The target was a bacterial glycerophosphoryl diester phosphodiesterase.

Target sequence: MALKIPKIIGHRGACGYAPENTIESILTAAEMGVEWVELDVMLTKDNVPVIFHDDQLDRTTNGFGNVADATWADLQQLEAGSWFGESFAGAKIPSLEDALDVIIQKNLGLNLEIKPTPGREKETAEVALDVLSRIWDDHSRLLISSFQLVSLETAQEMAPDWYRGLLLWHDDLPPNWADIADYLDVVSVNISQQLATREMVEEIIDMEKAVMVYTVNDAQEARKLRGWGVDTVFTDVPDVIREAMFHVH

Starting minibinder, 68 residues: SQAEFDRAGRRQAVAASINMAANPSVNLDDPEQKRQLAEKLIPKIREKFKDEPAAAEDYIEIARELLQ

Structure prediction before any mutation:
Amino acid sequence: MALKIPKIIGHRGACGYAPENTIESILTAAEMGVEWVELDVMLTKDNVPVIFHDDQLDRTTNGFGNVADATWADLQQLEAGSWFGESFAGAKIPSLEDALDVIIQKNLGLNLEIKPTPGREKETAEVALDVLSRIWDDHSRLLISSFQLVSLETAQEMAPDWYRGLLLWHDDLPPNWADIADYLDVVSVNISQQLATREMVEEIIDMEKAVMVYTVNDAQEARKLRGWGVDTVFTDVPDVIREAMFHVH
Amino acid sequence: SQAEFDRAGRRQAVAASINMAANPSVNLDDPEQKRQLAEKLIPKIREKFKDEPAAAEDYIEIARELLQ
Repeated sequence: MALKIPKIIGHRGACGYAPENTIESILTAAEMGVEWVELDVMLTKDNVPVIFHDDQLDRTTNGFGNVADATWADLQQLEAGSWFGESFAGAKIPSLEDALDVIIQKNLGLNLEIKPTPGREKETAEVALDVLSRIWDDHSRLLISSFQLVSLETAQEMAPDWYRGLLLWHDDLPPNWADIADYLDVVSVNISQQLATREMVEEIIDMEKAVMVYTVNDAQEARKLRGWGVDTVFTDVPDVIREAMFHVH
Repeated sequence: SQAEFDRAGRRQAVAASINMAANPSVNLDDPEQKRQLAEKLIPKIREKFKDEPAAAEDYIEIARELLQ
């Protein structure tokens, strides 16, 4: 069955309203009527896939240090909510399995970003896809994305029929990104908002790939992008963007 | 109490952070290496919680206790 690309994906859940990459953020996105969430996955020192964005623990937890140096047991001692607000104190860093259980229970689609710490690009993809292969069954609502060629190549080797997206960043755009997208046989090119010009959107459409843009939190910007033919925006604030994307003004 | 619950959680987080920062390069049975780790961690705690001085003092007290 073909990929069912939504117009709006909740970035790290609904991270404008709940702490990013937590069960609470996923539940908030579901409550807001979001169809899909995006999450980041990386590995602990002992190879447990966890839902987390930064290489370091400091910004979004009460802990310190590198995720790559932490075991799963270490991460379970932390909380990841009070940095966002007192009502979220005690929110946990999810394992990938914990997050998938909630996503499936809430009937959400998933864009999973393979976000390895340096040197773990292959292993992160291998472990994440192994977990997905045991738990996830609706591949029309699953997209695997990454900035890392090795991670996407590994995903392609393990699951050639699964859908993949190439992430591109405005401060480090490879001049051969179009060749990379074709080489990896991605279904989407996921670009930062700063890269999103009418010309670039049209180039991706001409390649017969979906255009997805992150992170769009302004209603006027979302309307402009929709008018250019962008298929999807990733947003921290799904309620604000849903009004813009589904109501032509 | 909520204060006692909060302090227990802070102790767990400091202990985990010490374990991560010590592994593999710091021998926690060596008093001088523990002192050097404390000198490295305490300024990070102060900066992270600069807007929450009561929380910062709890974390620092716990770090000193665990690294004595």

Every structure and effect described here was computed, and none was confirmed by experiment.

## Step 1: M20Y

The change M20Y, in the binder's first helix, reduced predicted binding. Methionine had rested against target residues L57, A70 and D74, whereas the tyrosine variant could not be placed reliably. A rigid ring may have been too bulky for a site that accepted a flexible chain. The starting design remained the reference, the best variant so far.

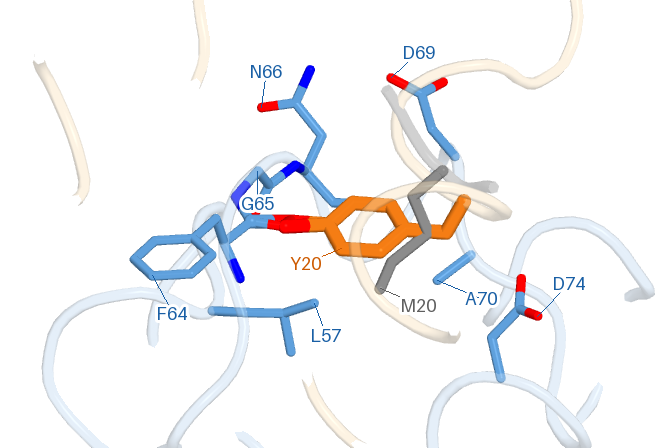
M20Y near target L57, A70 and D74, with the old side chain gray, the new one orange and target residues blue. Dashes in these pictures mark polar contacts in a single prediction; the text follows the consensus of the predictions, so the two can differ.

## Step 2: G9N and M20G

With G9N and M20G together in helix 1, the binder came out behind in the prediction. Its G9 had only grazed target N62 and Q77, and the new variant's position was uncertain. Removing the side chain that covered target L57 and A70 plausibly cost nonpolar contact, although neither change was tested alone.

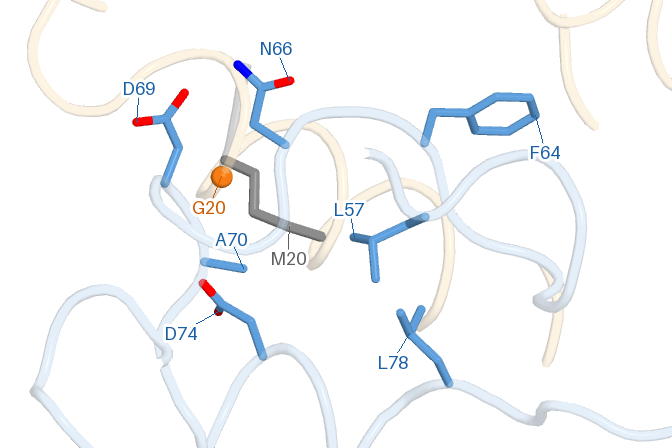
M20G with target L57, F64, A70 and D74.

## Step 3: A16I and M20F

The variant carrying A16I and M20F was predicted to bind worse. Binder A16 had lain against target D74 and Q77, one helical turn from the methionine. No dependable arrangement emerged, so crowding by the two bulkier side chains was only a possible explanation.

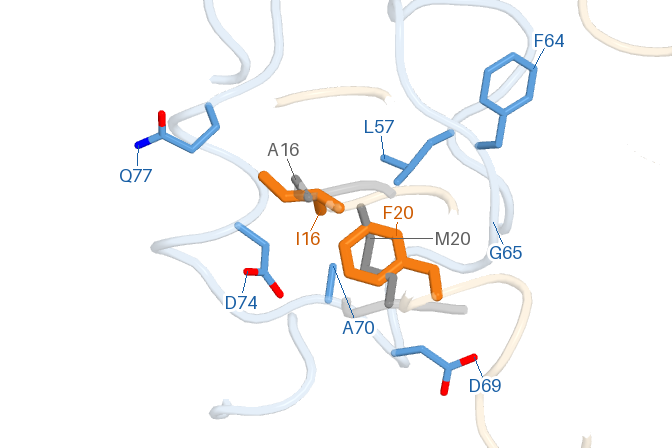
A16I and M20F with target L57, A70, D74 and Q77.

## Step 4: M20L and N23D

Pairing M20L with N23D was expected to reduce affinity. Binder N23, late in helix 1, had formed a hydrogen bond to target K45. Leucine preserves nonpolar character and aspartate can pair with lysine, yet the complex could not be modelled with confidence. The added negative charge may have suited the acidic neighborhood of target D69 and D74 poorly, or leucine may have had an unsuitable shape.

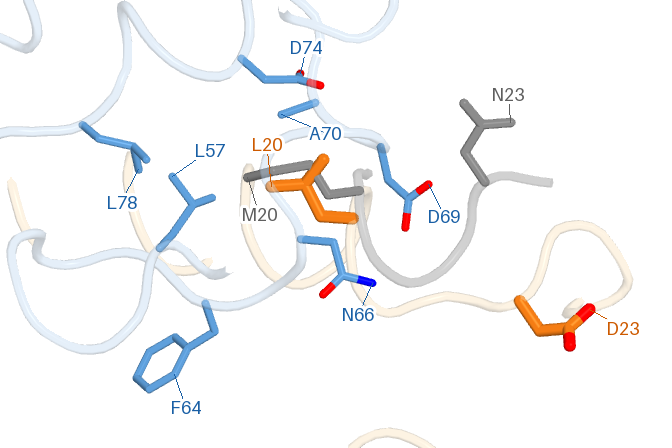
M20L and N23D with target L57, D69, A70 and D74.

## Step 5: M20I

M20I greatly improved predicted binding, and this variant became the reference. Isoleucine kept the contacts with target A70 and D74, left L57, and reached G65 and D69. Binder N23 now leaned on target K45 and hydrogen-bonded to the backbone of target D69, while binder N19 lost its bond to target D74. Isoleucine branches close to the main chain, and this compact shape probably seated the helix better against the target's loop.

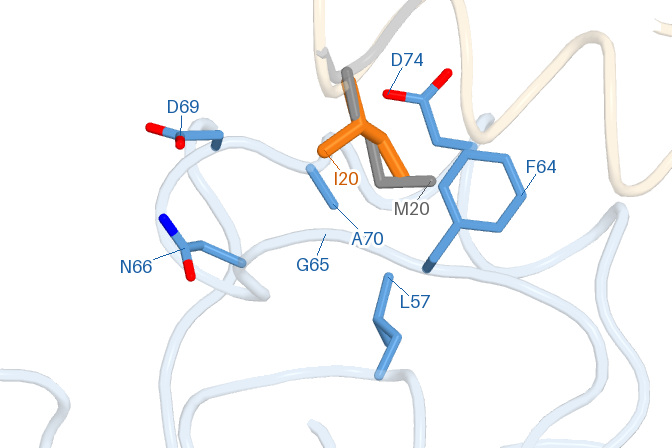
M20I among target L57, G65, D69, A70 and D74.

## Step 6: I45L and F49A

Two changes in helix 2, I45L and F49A, left the binder behind the reference in the prediction. Leucine touched target F64 as isoleucine had, and neither residue at binder position 49 engaged the target consistently. Binder P24 gained contact with target D69, but binder N23 lost its hydrogen bond to target K45. The contacts at the changed positions did not explain the decline.

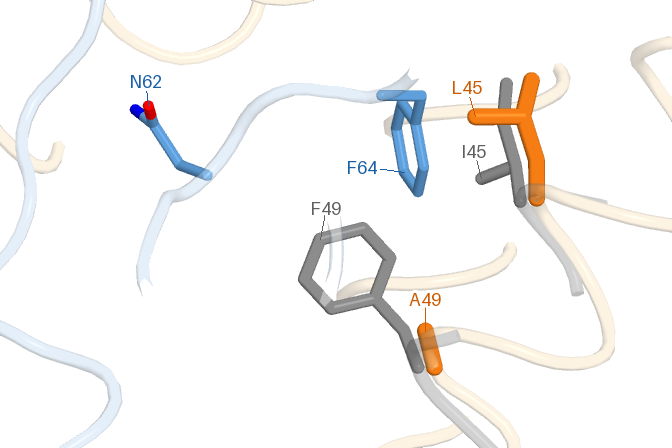
I45L and F49A beside target N62 and F64.

## Step 7: A16L

With A16L, the binder was predicted to bind far worse. Alanine had fitted against target D74 and Q77, but the leucine variant found no trustworthy placement. The binder and target helices probably approached too closely here to admit a larger side chain.

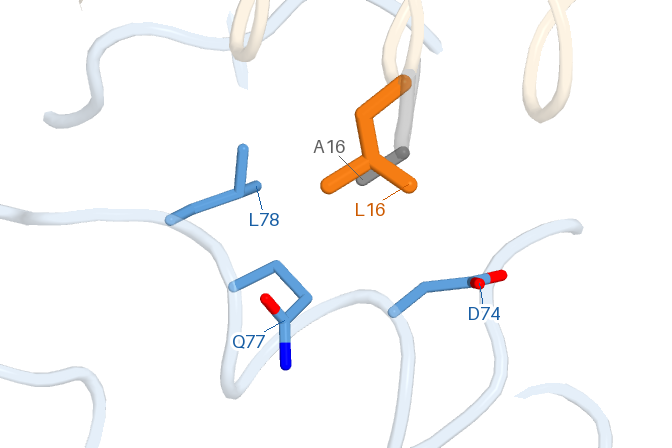
A16L facing target D74, Q77 and L78.

## Step 8: A16G

A16G sharply reduced predicted binding. Without the methyl group, binder position 16 no longer held contact with target D74 or Q77. Glycine also tends to destabilize helices. Taken with the leucine result, this suggested a shallow space that alanine filled without crowding.

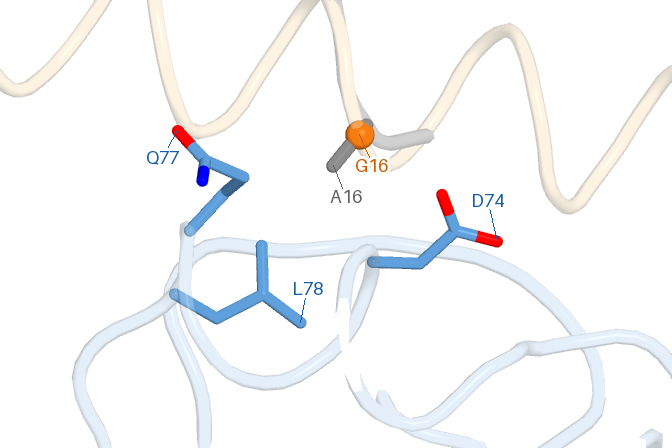
A16G facing target D74, Q77 and L78.

## Step 9: S25G and F49Y

S25G, in a binder loop, and F49Y, in helix 2, were together expected to enhance affinity, and both entered the reference. Position 25 had no lasting target contact before or after, while the new tyrosine just brushed target N62 and F64. Elsewhere, binder K44 settled against target F64, and Y59 in the binder's third helix gained a hydrogen bond to target N62. The bond from binder N23 to target K45 was lost. The benefit may therefore have been indirect, and it could not be assigned to either change.

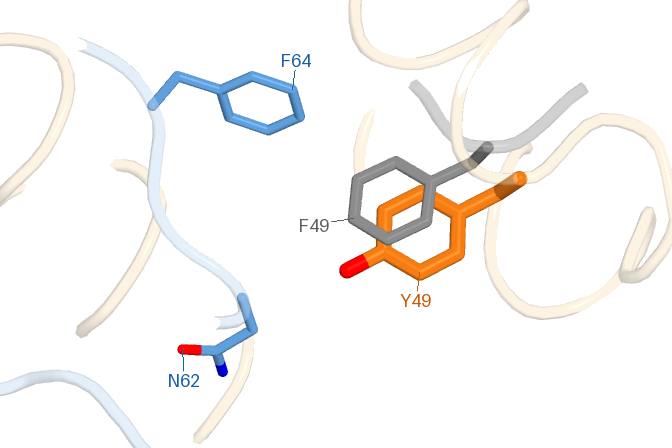
F49Y beside target N62 and F64.

## Step 10: A13T

A13T, in helix 1, put the binder far behind in the prediction. Threonine retained alanine's contact with target N62 and added a hydrogen bond to it. However, binder Y59 lost its own bond to that residue, binder A16 parted from target D74, and binder L41 from target F64. The larger, branched side chain apparently gained one local interaction at the expense of the surrounding fit.

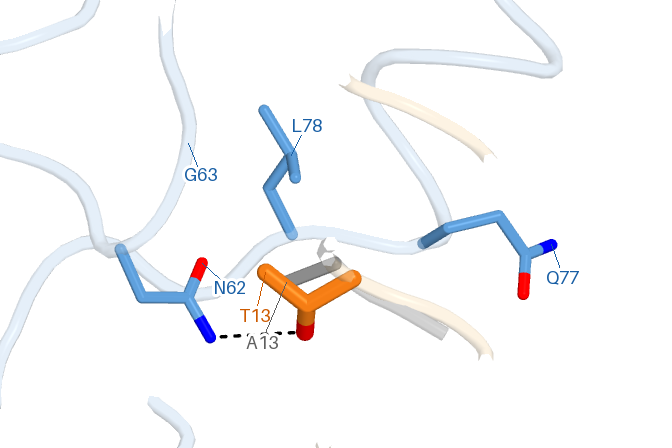
A13T with target N62, G63, Q77 and L78.

## Step 11: I20F and K44N

When I20F was combined with K44N, predicted binding fell steeply. Binder I20 had nestled against target G65, D69, A70 and D74, and binder K44 against target F64. The new complex was too uncertain for its contacts to be read. The result agreed with the earlier aromatic variants at position 20, although the shorter asparagine could also have contributed.

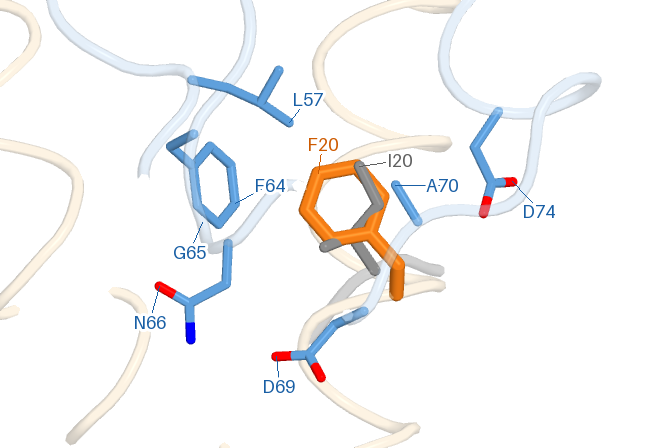
I20F among target G65, D69, A70 and D74.

## Step 12: K44S and K48Q

Replacing two helix 2 lysines through K44S and K48Q was expected to reduce affinity strongly. Serine lost the contact with target F64. Binder K48 had also touched that ring and hydrogen-bonded to the backbone of target D58 and T61, whereas glutamine merely rested against D58. The bond from binder Y59 to target N62 disappeared too. Lysine's long chain and charged tip probably let it lie along the ring and still reach backbone oxygens, though the two changes were not separated.

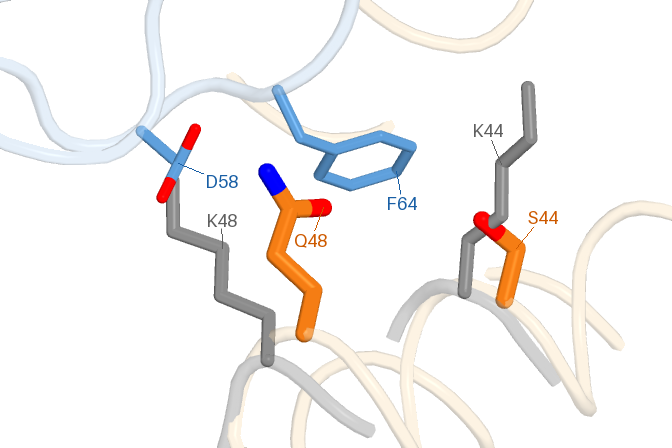
K48Q and K44S near target D58 and F64, with the old binder laid onto the new pose.

## Step 13: A13Y and I45M

A binder bearing A13Y and I45M was predicted to bind much worse. Tyrosine kept contact with target N62 and extended to L78, methionine stayed on target F64, and binder I20 picked up target L57. Yet binder A16, L41 and Y59 lost the same interactions as with A13T. That resemblance pointed to bulk at position 13, without excluding a part for I45M.

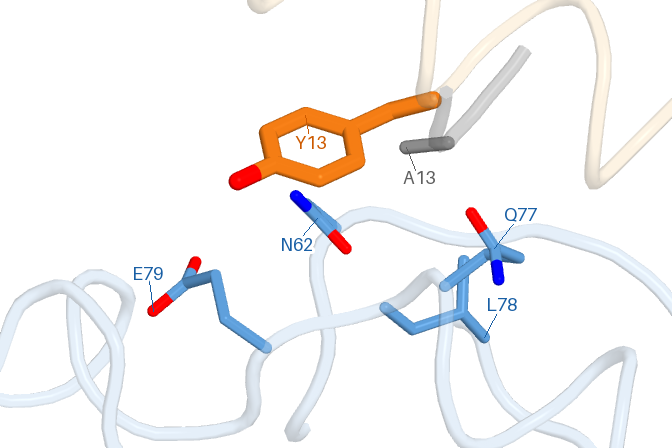
A13Y with target N62, Q77, L78 and E79.

## Step 14: A13T and K44M

A13T, this time accompanied by K44M, greatly reduced predicted binding. Methionine preserved lysine's contact with target F64, and the backbone of binder N23 gained a hydrogen bond to target K45. Threonine again bonded to target N62 while binder Y59 let go of it. Since A13T alone had been so costly, it was the likelier cause.

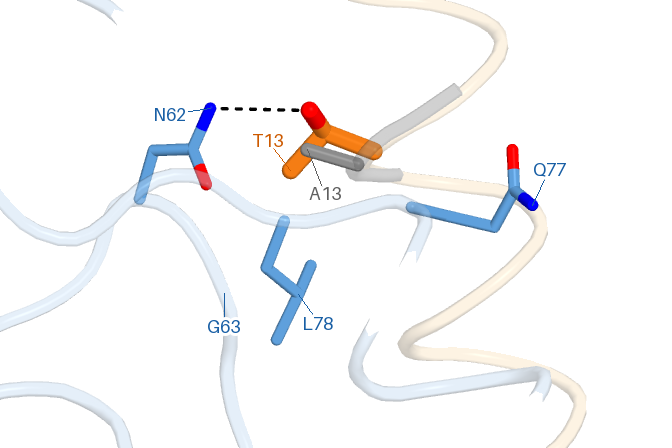
A13T beside target N62, G63, Q77 and L78.

## Step 15: A16L

A16L, now made in the reference containing S25G and F49Y, came out far behind in the prediction. Leucine touched target Q77 but lacked alanine's contact with target D74. Binder N23 no longer leaned on target K45, and binder Y59 lost its bond to target N62. Such scattered losses suggested that leucine wedged the surfaces apart.

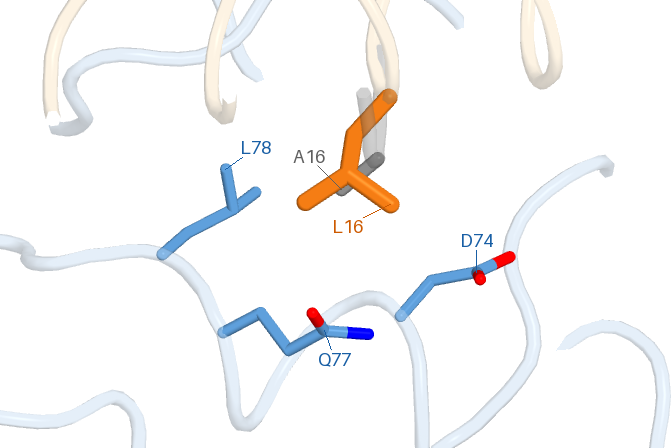
A16L with target D74, Q77 and L78.

## Step 16: P24G and K44Q

Together, P24G and K44Q improved predicted binding, and both were kept. At the end of helix 1, proline had pressed against target D69, which glycine scarcely reached. Glutamine maintained lysine's contact with target F64, and binder N23 gained a hydrogen bond to target D74. Glycine's flexibility may have let the neighboring asparagine adjust, but neither change was isolated.

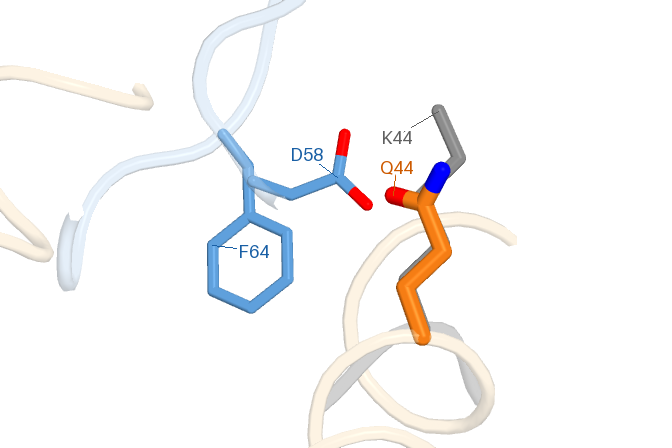
K44Q near target D58 and F64.

## The resulting design

The best design carried M20I, P24G, S25G, K44Q and F49Y. It was predicted to bind far better than the start, with a confidently modelled interface.

Final sequence: SQAEFDRAGRRQAVAASINIAANGGVNLDDPEQKRQLAEKLIPQIREKYKDEPAAAEDYIEIARELLQ

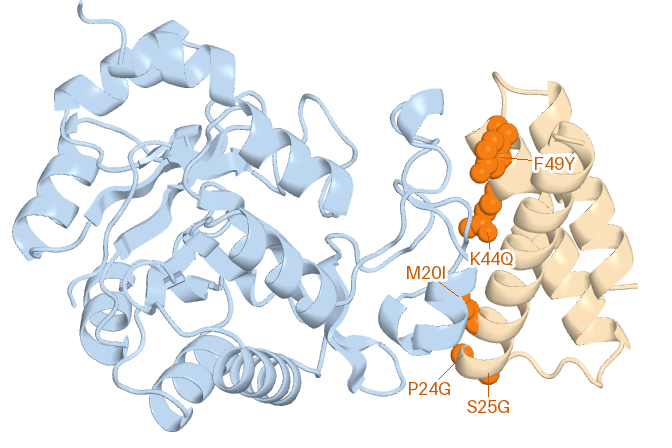
The final complex, with the target pale blue, the binder pale orange and side chains that differ from the start as orange spheres.

## What the predictions favored

On binder helix 1, the predictions favored alanine at position 13, against target N62, and at position 16, against target D74 and Q77. Isoleucine at position 20 gave the only improvement traceable to a single change. Polar binder residues surrounded these nonpolar ones: in the final design, S17 hydrogen-bonded to the backbone of target F64, N19 to target D74, and N23 to both target D74 and the D69 backbone.

Target F64 was the focus of helix 2, meeting binder L41, I45, Q44 and K48, all side chains able to offer it some hydrocarbon surface. The favored designs kept lysine at position 48, bonded to the backbone of target D58 and T61, and the best also linked binder Y59 to target N62.

The predictions disfavored larger residues at binder positions 13 and 16, glycine at 16, aromatic rings at 20, and the joint shortening of side chains 44 and 48. An added hydrogen bond or contact did not pay when the close fit around it was lost.